A site built from helices and loops poses two chemical problems at once: a binder has to cover exposed nonpolar side chains, and it has to find partners for the polar groups it buries beside them. The target here, a Tetracyclin repressor-like C-terminal domain-containing protein from Actinomycetota, offered such a surface, with acidic residues as well. The binder was a 118-residue nanobody. Every structure and binding outcome below was computed, and none was measured.

Target sequence: MLDSEQRRTFAALADVLIPASGPMPSATAAGVPEALIDQVLGYRPDLAETFAGAVASCAGQGPEAALDELAARRPDQFQALTLLTAGAYFLSPQVKSALPYDSPPRAAHDDTDAYVDMLVDVVERGFPTA

Starting binder: EVQLVESGGGLVQPGRSLTLSCAASGFTISTFIMGWYRQAPGKQRELVAAISGDRTNYADSVKGRFTISRDNAKNSIYLQMNSLRPEDTALYYCARGNIVHISGVGVWGQGTQVTVSS

The predicted pose of the binder on its target:
Amino acid sequence: MLDSEQRRTFAALADVLIPASGPMPSATAAGVPEALIDQVLGYRPDLAETFAGAVASCAGQGPEAALDELAARRPDQFQALTLLTAGAYFLSPQVKSALPYDSPPRAAHDDTDAYVDMLVDVVERGFPTA
Amino acid sequence: EVQLVESGGGLVQPGRSLTLSCAASGFTISTFIMGWYRQAPGKQRELVAAISGDRTNYADSVKGRFTISRDNAKNSIYLQMNSLRPEDTALYYCARGNIVHISGVGVWGQGTQVTVSS
Repeated sequence: MLDSEQRRTFAALADVLIPASGPMPSATAAGVPEALIDQVLGYRPDLAETFAGAVASCAGQGPEAALDELAARRPDQFQALTLLTAGAYFLSPQVKSALPYDSPPRAAHDDTDAYVDMLVDVVERGFPTA
Repeated sequence: EVQLVESGGGLVQPGRSLTLSCAASGFTISTFIMGWYRQAPGKQRELVAAISGDRTNYADSVKGRFTISRDNAKNSIYLQMNSLRPEDTALYYCARGNIVHISGVGVWGQGTQVTVSS
């Protein structure tokens, strides 16, 4: 599992991948780097080593630059990182309660379609969505 | 440095076609949801099309006329706009969303103007 330093590194990466946007929380506000990532790692123990390697590779760097370098050098680690981050995000009760409602902020309905597509993509990648 | 550069805008007559291009640098486009927004004079910026993996999504007003596509080798996305109408006149922006939704735009391009007029 992640130690405290790995968790801090991962939290910074996760917020680049999923920043706050409108009604949707950031990855850290959703609780991703805490219990949720541990649940997802429990569901995918086959990816746990690869995920830990990704986080370790990004330590001590700015998170945007680290992610760009990781994607170029270790696409397998990058894929595990993004897949497990998205999976953990969709387990969040806060995320589930912010997902689609019919209220119309500007452009709200187009956001709903994108979330539906992302949920299907996560399921196709083998994550539990509940 | 993360950058999006749009091109391909112009003045066209109704019923004609245009292809917009967006070249990305500083990140790998296949990772993020990518999309096209537009902003007509006096209106709010609105999502036109989004692409994530092999899935696409379109605003109702452009379905069947516009097609978003991606070329990973060129790190670029495209918008093929067919059967253009005067109401399609707008500044078109390329956008990088996040890994879970397009509305979380973290990076915008400069925009390319499309004008549809007789």

Numbering runs sequentially along each chain rather than by an antibody scheme. In the starting design, the binder's CDR3 lay against target residues L17 to M24 and the helix carrying T82 to F90. CDR1 touched target L17 and F78, while binder R55 and R96 formed salt bridges with target E124 and E64, respectively. Each variant was made from the current lead, initially this design.

## Variant 1: G104->N

The predicted outcome of G104->N was a loss of binding. In CDR3, G104 had hydrogen-bonded through its backbone to target S21. The asparagine variant could not be placed reliably on the target, so its contacts offered no explanation. The starting design remained the current lead.

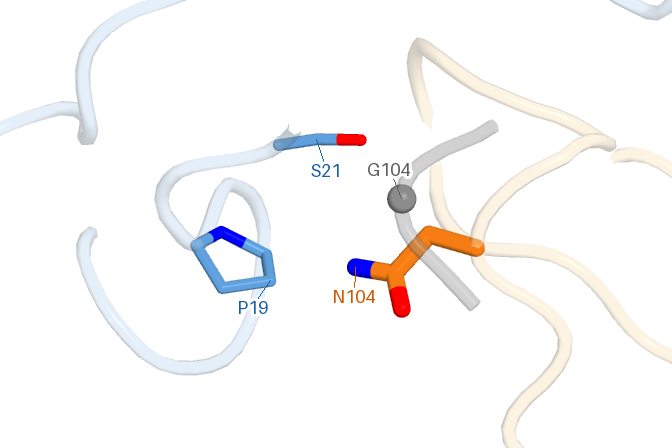
G104->N beside target P19 and S21, with the old side chain in gray, the new one in orange and target residues in blue. In every panel, a dashed line is a polar contact in that particular model; the text follows the consensus of the predictions, so the two can differ.

## Variant 2: I99->V + S103->K

The I99->V + S103->K variant, set against the current lead, was modelled as a weaker binder. Binder I99 had made a backbone-to-backbone hydrogen bond with target L17 and nestled against L17, I18, T82, T85 and A86, while the backbone of binder S103 bonded to target S21. No dependable pose emerged. Valine may have underfilled the nonpolar site, or lysine may have brought an awkward charge. Neither was kept.

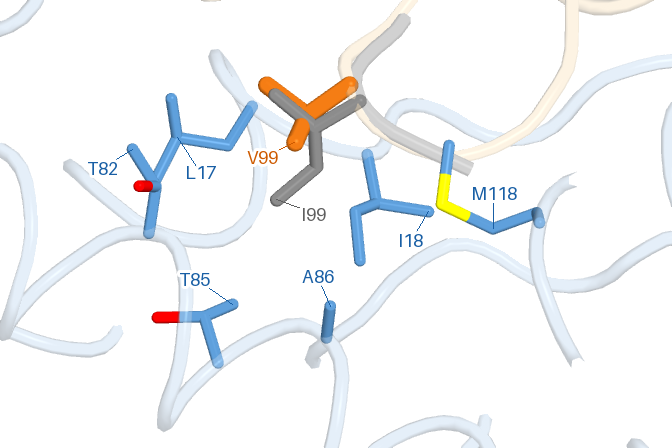
I99->V, overlaid on the earlier design's pose, among target L17, I18, T82, T85 and A86.

## Variant 3: N98->F + G104->Y

With N98->F + G104->Y in the binder, the computed verdict was that binding worsened. Binder N98 had rested on target I18 and P19, and G104 had bonded to target S21. Two aromatic rings may have been more than this part of CDR3 could accommodate, although the pose was too uncertain to tell. Both mutations were dropped.

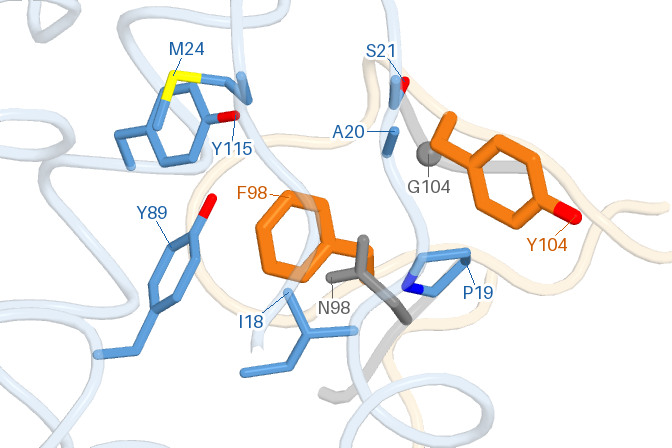
N98->F + G104->Y, overlaid on the earlier design's pose, near target I18, P19, S21 and M24.

## Variant 4: V100->L + S103->L

Introducing V100->L + S103->L gave a decline in predicted binding. Binder V100 had sat among target I18, A86, Y89 and F90, and S103 had offered its backbone to target S21. The variant found no convincing placement and was set aside. Leucine is as nonpolar as valine but longer, so shape may have mattered at position 100, though the change at 103 could equally have been responsible.

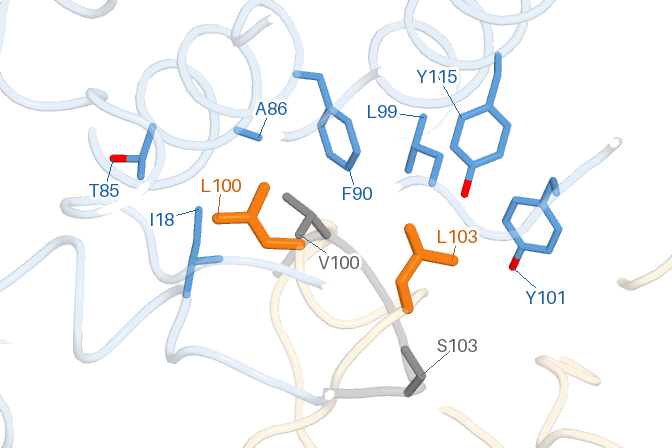
V100->L + S103->L with target I18, T85, A86 and F90.

## Variant 5: T31->I + N98->S

The outcome of T31->I + N98->S was a predicted gain in binding. In CDR1, I31 lay against target F78 as threonine had, plausibly giving the ring a better nonpolar partner. In CDR3, the smaller S98 kept the contact with target I18 but gave up P19, and binder I99 lost touch with target A86. The gain may therefore have reflected a better fit, but neither mutation could be credited alone. Both entered the current lead.

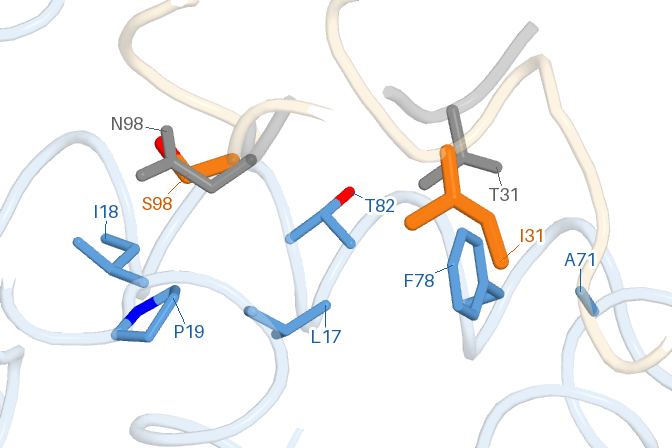
T31->I + N98->S with target I18, P19, A71 and F78.

## Variant 6: V100->M

Set against the current lead, the V100->M variant was predicted to be a far weaker binder. Valine had been surrounded by target I18, A86, Y89, F90 and M118, whereas methionine left the complex without a reliable pose. This single mutation suggested that hydrophobicity was not enough, and that the pocket suited a compact side chain over a long, flexible one. V100 stayed.

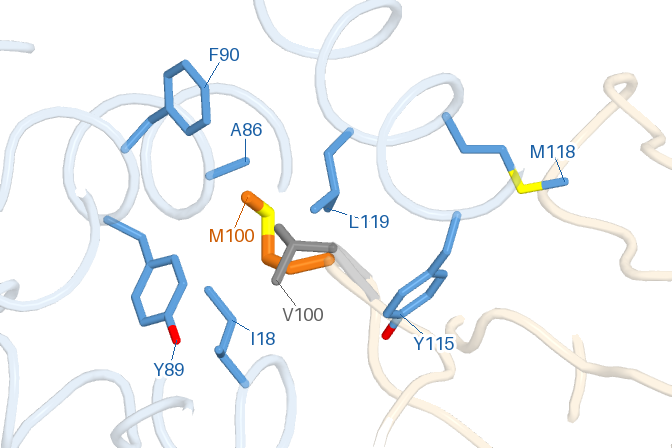
V100->M among target I18, A86, Y89, F90 and M118.

## Variant 7: S98->R

The verdict on S98->R was that modelled binding worsened greatly. Serine had tucked against target I18, and the arginine variant could not be positioned with confidence. A long, charged side chain was probably hard to house beside that nonpolar residue. The current lead kept S98.

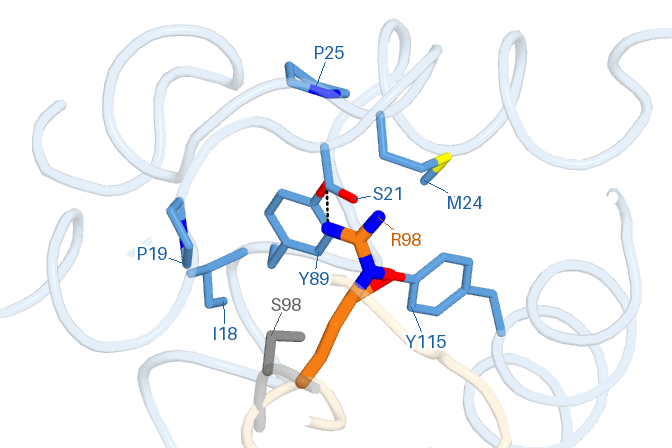
S98->R near target I18, P19, S21 and M24.

## Variant 8: H101->F

Introducing H101->F brought an improvement in predicted binding. In CDR3, histidine had touched target M24 and Y115. As the pose shifted, phenylalanine kept M24 and exchanged Y115 for target Y89 and F90. A ring with no polar nitrogens likely suited this cluster of methionine and aromatic side chains, since it could be buried without needing hydrogen-bond partners. This variant became the current lead.

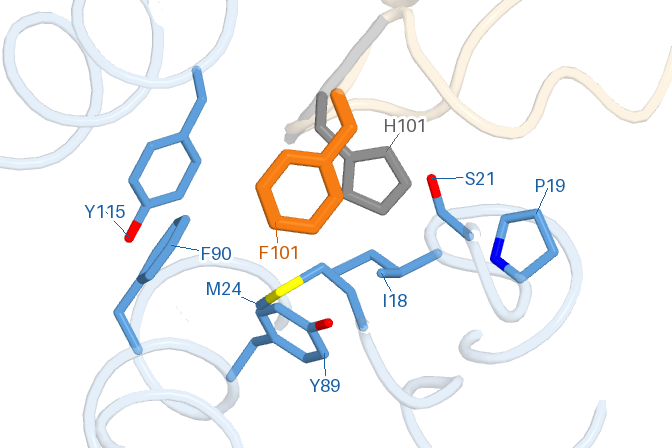
H101->F with target M24, Y89, F90 and Y115.

## Variant 9: F32->L + A59->F

The computed outcome of F32->L + A59->F was a large loss of binding. In CDR1, F32 had leaned on target L17, while leucine only grazed V16 and L17. Position 59, in CDR2, made no lasting target contact with either side chain. The binder shifted, and target E64 lost both its contact with binder V2 and its salt bridge with R96. Poorer packing at position 32 was a plausible cause, but an indirect effect of F59 could not be excluded. The pair was discarded.

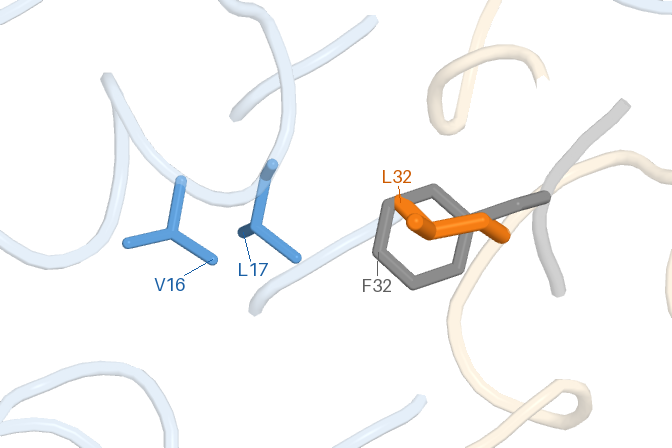
F32->L beside target V16 and L17.

## Variant 10: V100->D

The V100->D variant was expected to bind far more weakly than the current lead. Valine's contacts with target I18, A86, Y89 and F90 gave way to an uncertain pose. Aspartate is close to valine in size, so the likely penalty was stripping water from a carboxylate in a nonpolar pocket. V100 was again retained.

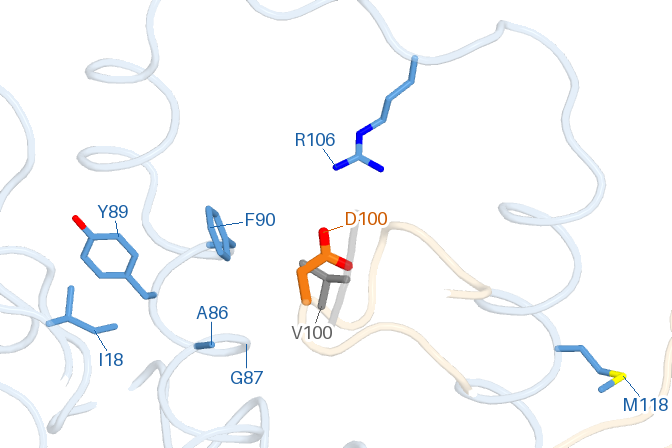
V100->D among target I18, A86, Y89 and F90.

## Variant 11: I31->T + G104->Y

For I31->T + G104->Y, the verdict was worse predicted binding. The restored T31 still touched target F78. Y104 preserved the backbone hydrogen bond to target S21 and added packing against S21 and M24 in a shifted pose. These contacts did not explain the decline, which could have come from the more polar threonine, the bulky tyrosine or both. The current lead was unchanged.

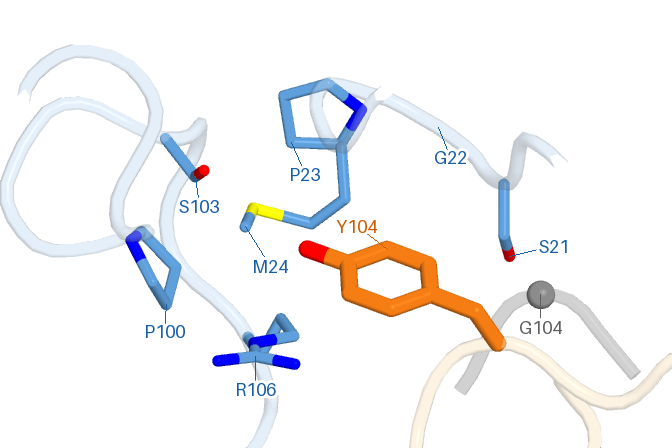
G104->Y near target S21, G22, P23 and M24.

## Variant 12: F101->Q

Introducing F101->Q produced a decline in computed binding. Glutamine held on to target M24 and hydrogen-bonded to S21, but no longer reached Y89 or F90. The pose moved, bringing binder N57 onto target E124 and binder A59 onto target F127. Meanwhile binder F32 left target L17, and both V2 and the R96 salt bridge parted from target E64. The new contacts apparently did not repay those losses, and F101 was kept.

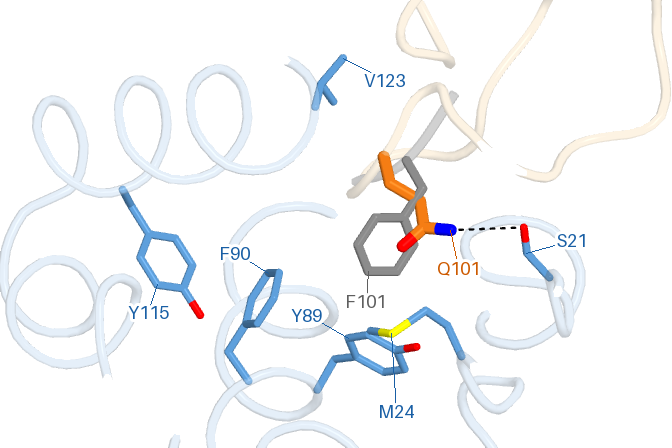
F101->Q with target S21, M24, Y89 and F90.

## Variant 13: F101->I

Compared with the current lead, the F101->I variant was a weaker binder in the prediction. In an altered pose, isoleucine touched target M24 and L119 but lacked the ring's contacts with Y89 and F90. Nonpolar character alone seemed insufficient here, and the mutation was not carried forward.

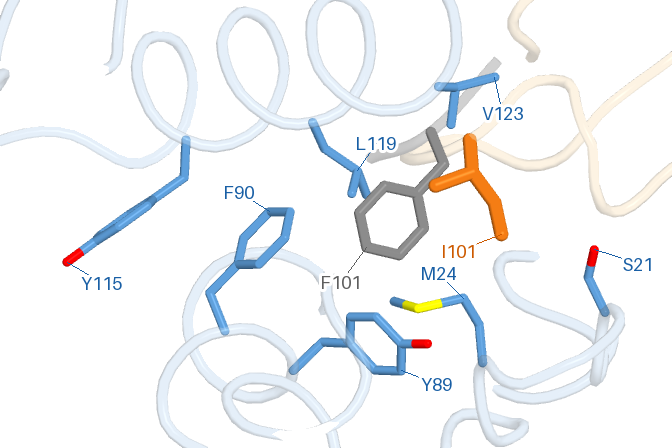
F101->I with target M24, Y89, F90 and L119.

## Variant 14: F101->V

With F101->V in the binder, predicted binding worsened. Valine met target Y115 in place of M24, Y89 and F90, and binder F32 lost its hold on target L17. Like histidine, glutamine and isoleucine, it missed the Y89 and F90 pair, which suggested that the site rewarded a large, flat, nonpolar side chain. F101 remained.

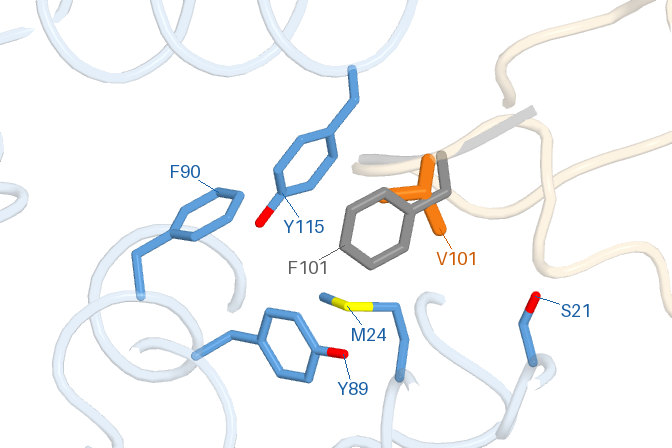
F101->V with target M24, Y89, F90 and Y115.

## Variant 15: G104->N

Introducing G104->N into the current lead gave a large improvement in predicted binding. Glycine had offered only a backbone hydrogen bond to target S21. Asparagine instead lay against target P19 and hydrogen-bonded to its backbone, and in the shifted pose the backbone of binder V105 took up a bond to S21. This variant became the current lead.

The same mutation had lowered predicted binding in the starting design. The intervening changes at positions 31, 98 and 101 presumably set CDR3 where the amide could be used, although their separate roles were not resolved.

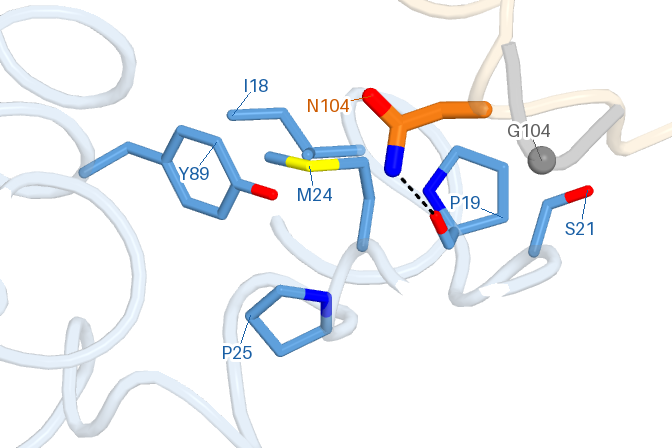
G104->N, with the old binder overlaid on the new pose, beside target I18, P19, S21 and M24.

## Variant 16: I99->F

The modelled outcome of I99->F was a large loss of binding. Phenylalanine kept the backbone hydrogen bond with target L17 and the packing against L17 and T82, but traded I18 for A86. Next door, binder V100 lost target A86 and Y89, suggesting that the ring had crowded its neighbor partly out of the pocket. Binder N104 gained hydrogen bonds and packing with target S21, apparently too little to compensate. I99 was retained.

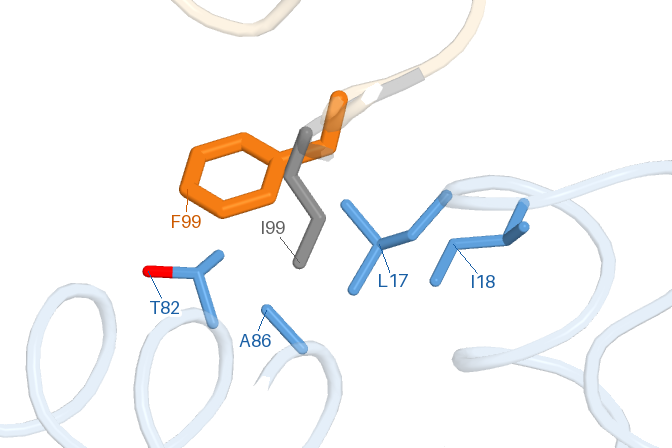
I99->F among target L17, I18, T82 and A86.

## The final design and the target's preferences

The best design of the series was variant 15, which carried T31->I + N98->S + H101->F + G104->N. It was predicted to bind far better than the start, with a confidently modelled interface.

Final binder: EVQLVESGGGLVQPGRSLTLSCAASGFTISIFIMGWYRQAPGKQRELVAAISGDRTNYADSVKGRFTISRDNAKNSIYLQMNSLRPEDTALYYCARGSIVFISNVGVWGQGTQVTVSS

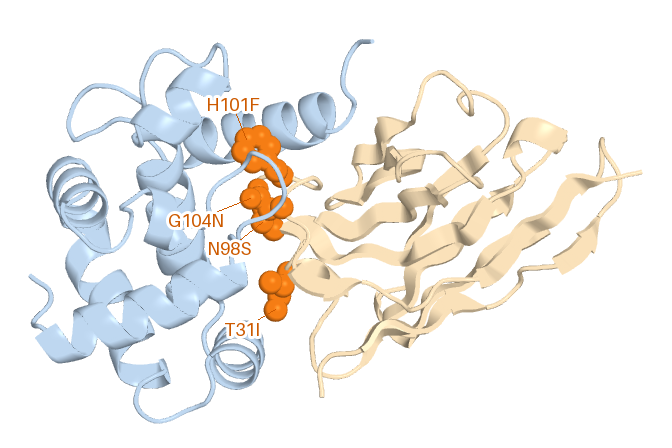
The whole final complex, with the target in pale blue, the binder in pale orange and side chains that differ from the start as orange spheres.

The predictions favored a nonpolar CDR3 core with closely matched shapes. Isoleucine at 99 fitted against target L17, I18 and T82, compact valine at 100 filled the pocket of I18, A86, Y89 and F90, and phenylalanine at 101 spanned M24, Y89, F90, L99 and V122. Along the target's loop they favored hydrogen bonding, from asparagine at 104 to P19 once the other mutations were present, and from the backbone of binder S103 and V105 to S21.

Around that core, nonpolar I31 and small S98 were favored as a pair. The final model also placed binder F32 on target V16 and kept the salt bridges from binder R55 and R96 to target E124 and E64, though none of these three residues was mutated alone. The predictions argued against a ring at 99, extra length or negative charge at 100, arginine at 98, and smaller or more polar side chains at 101.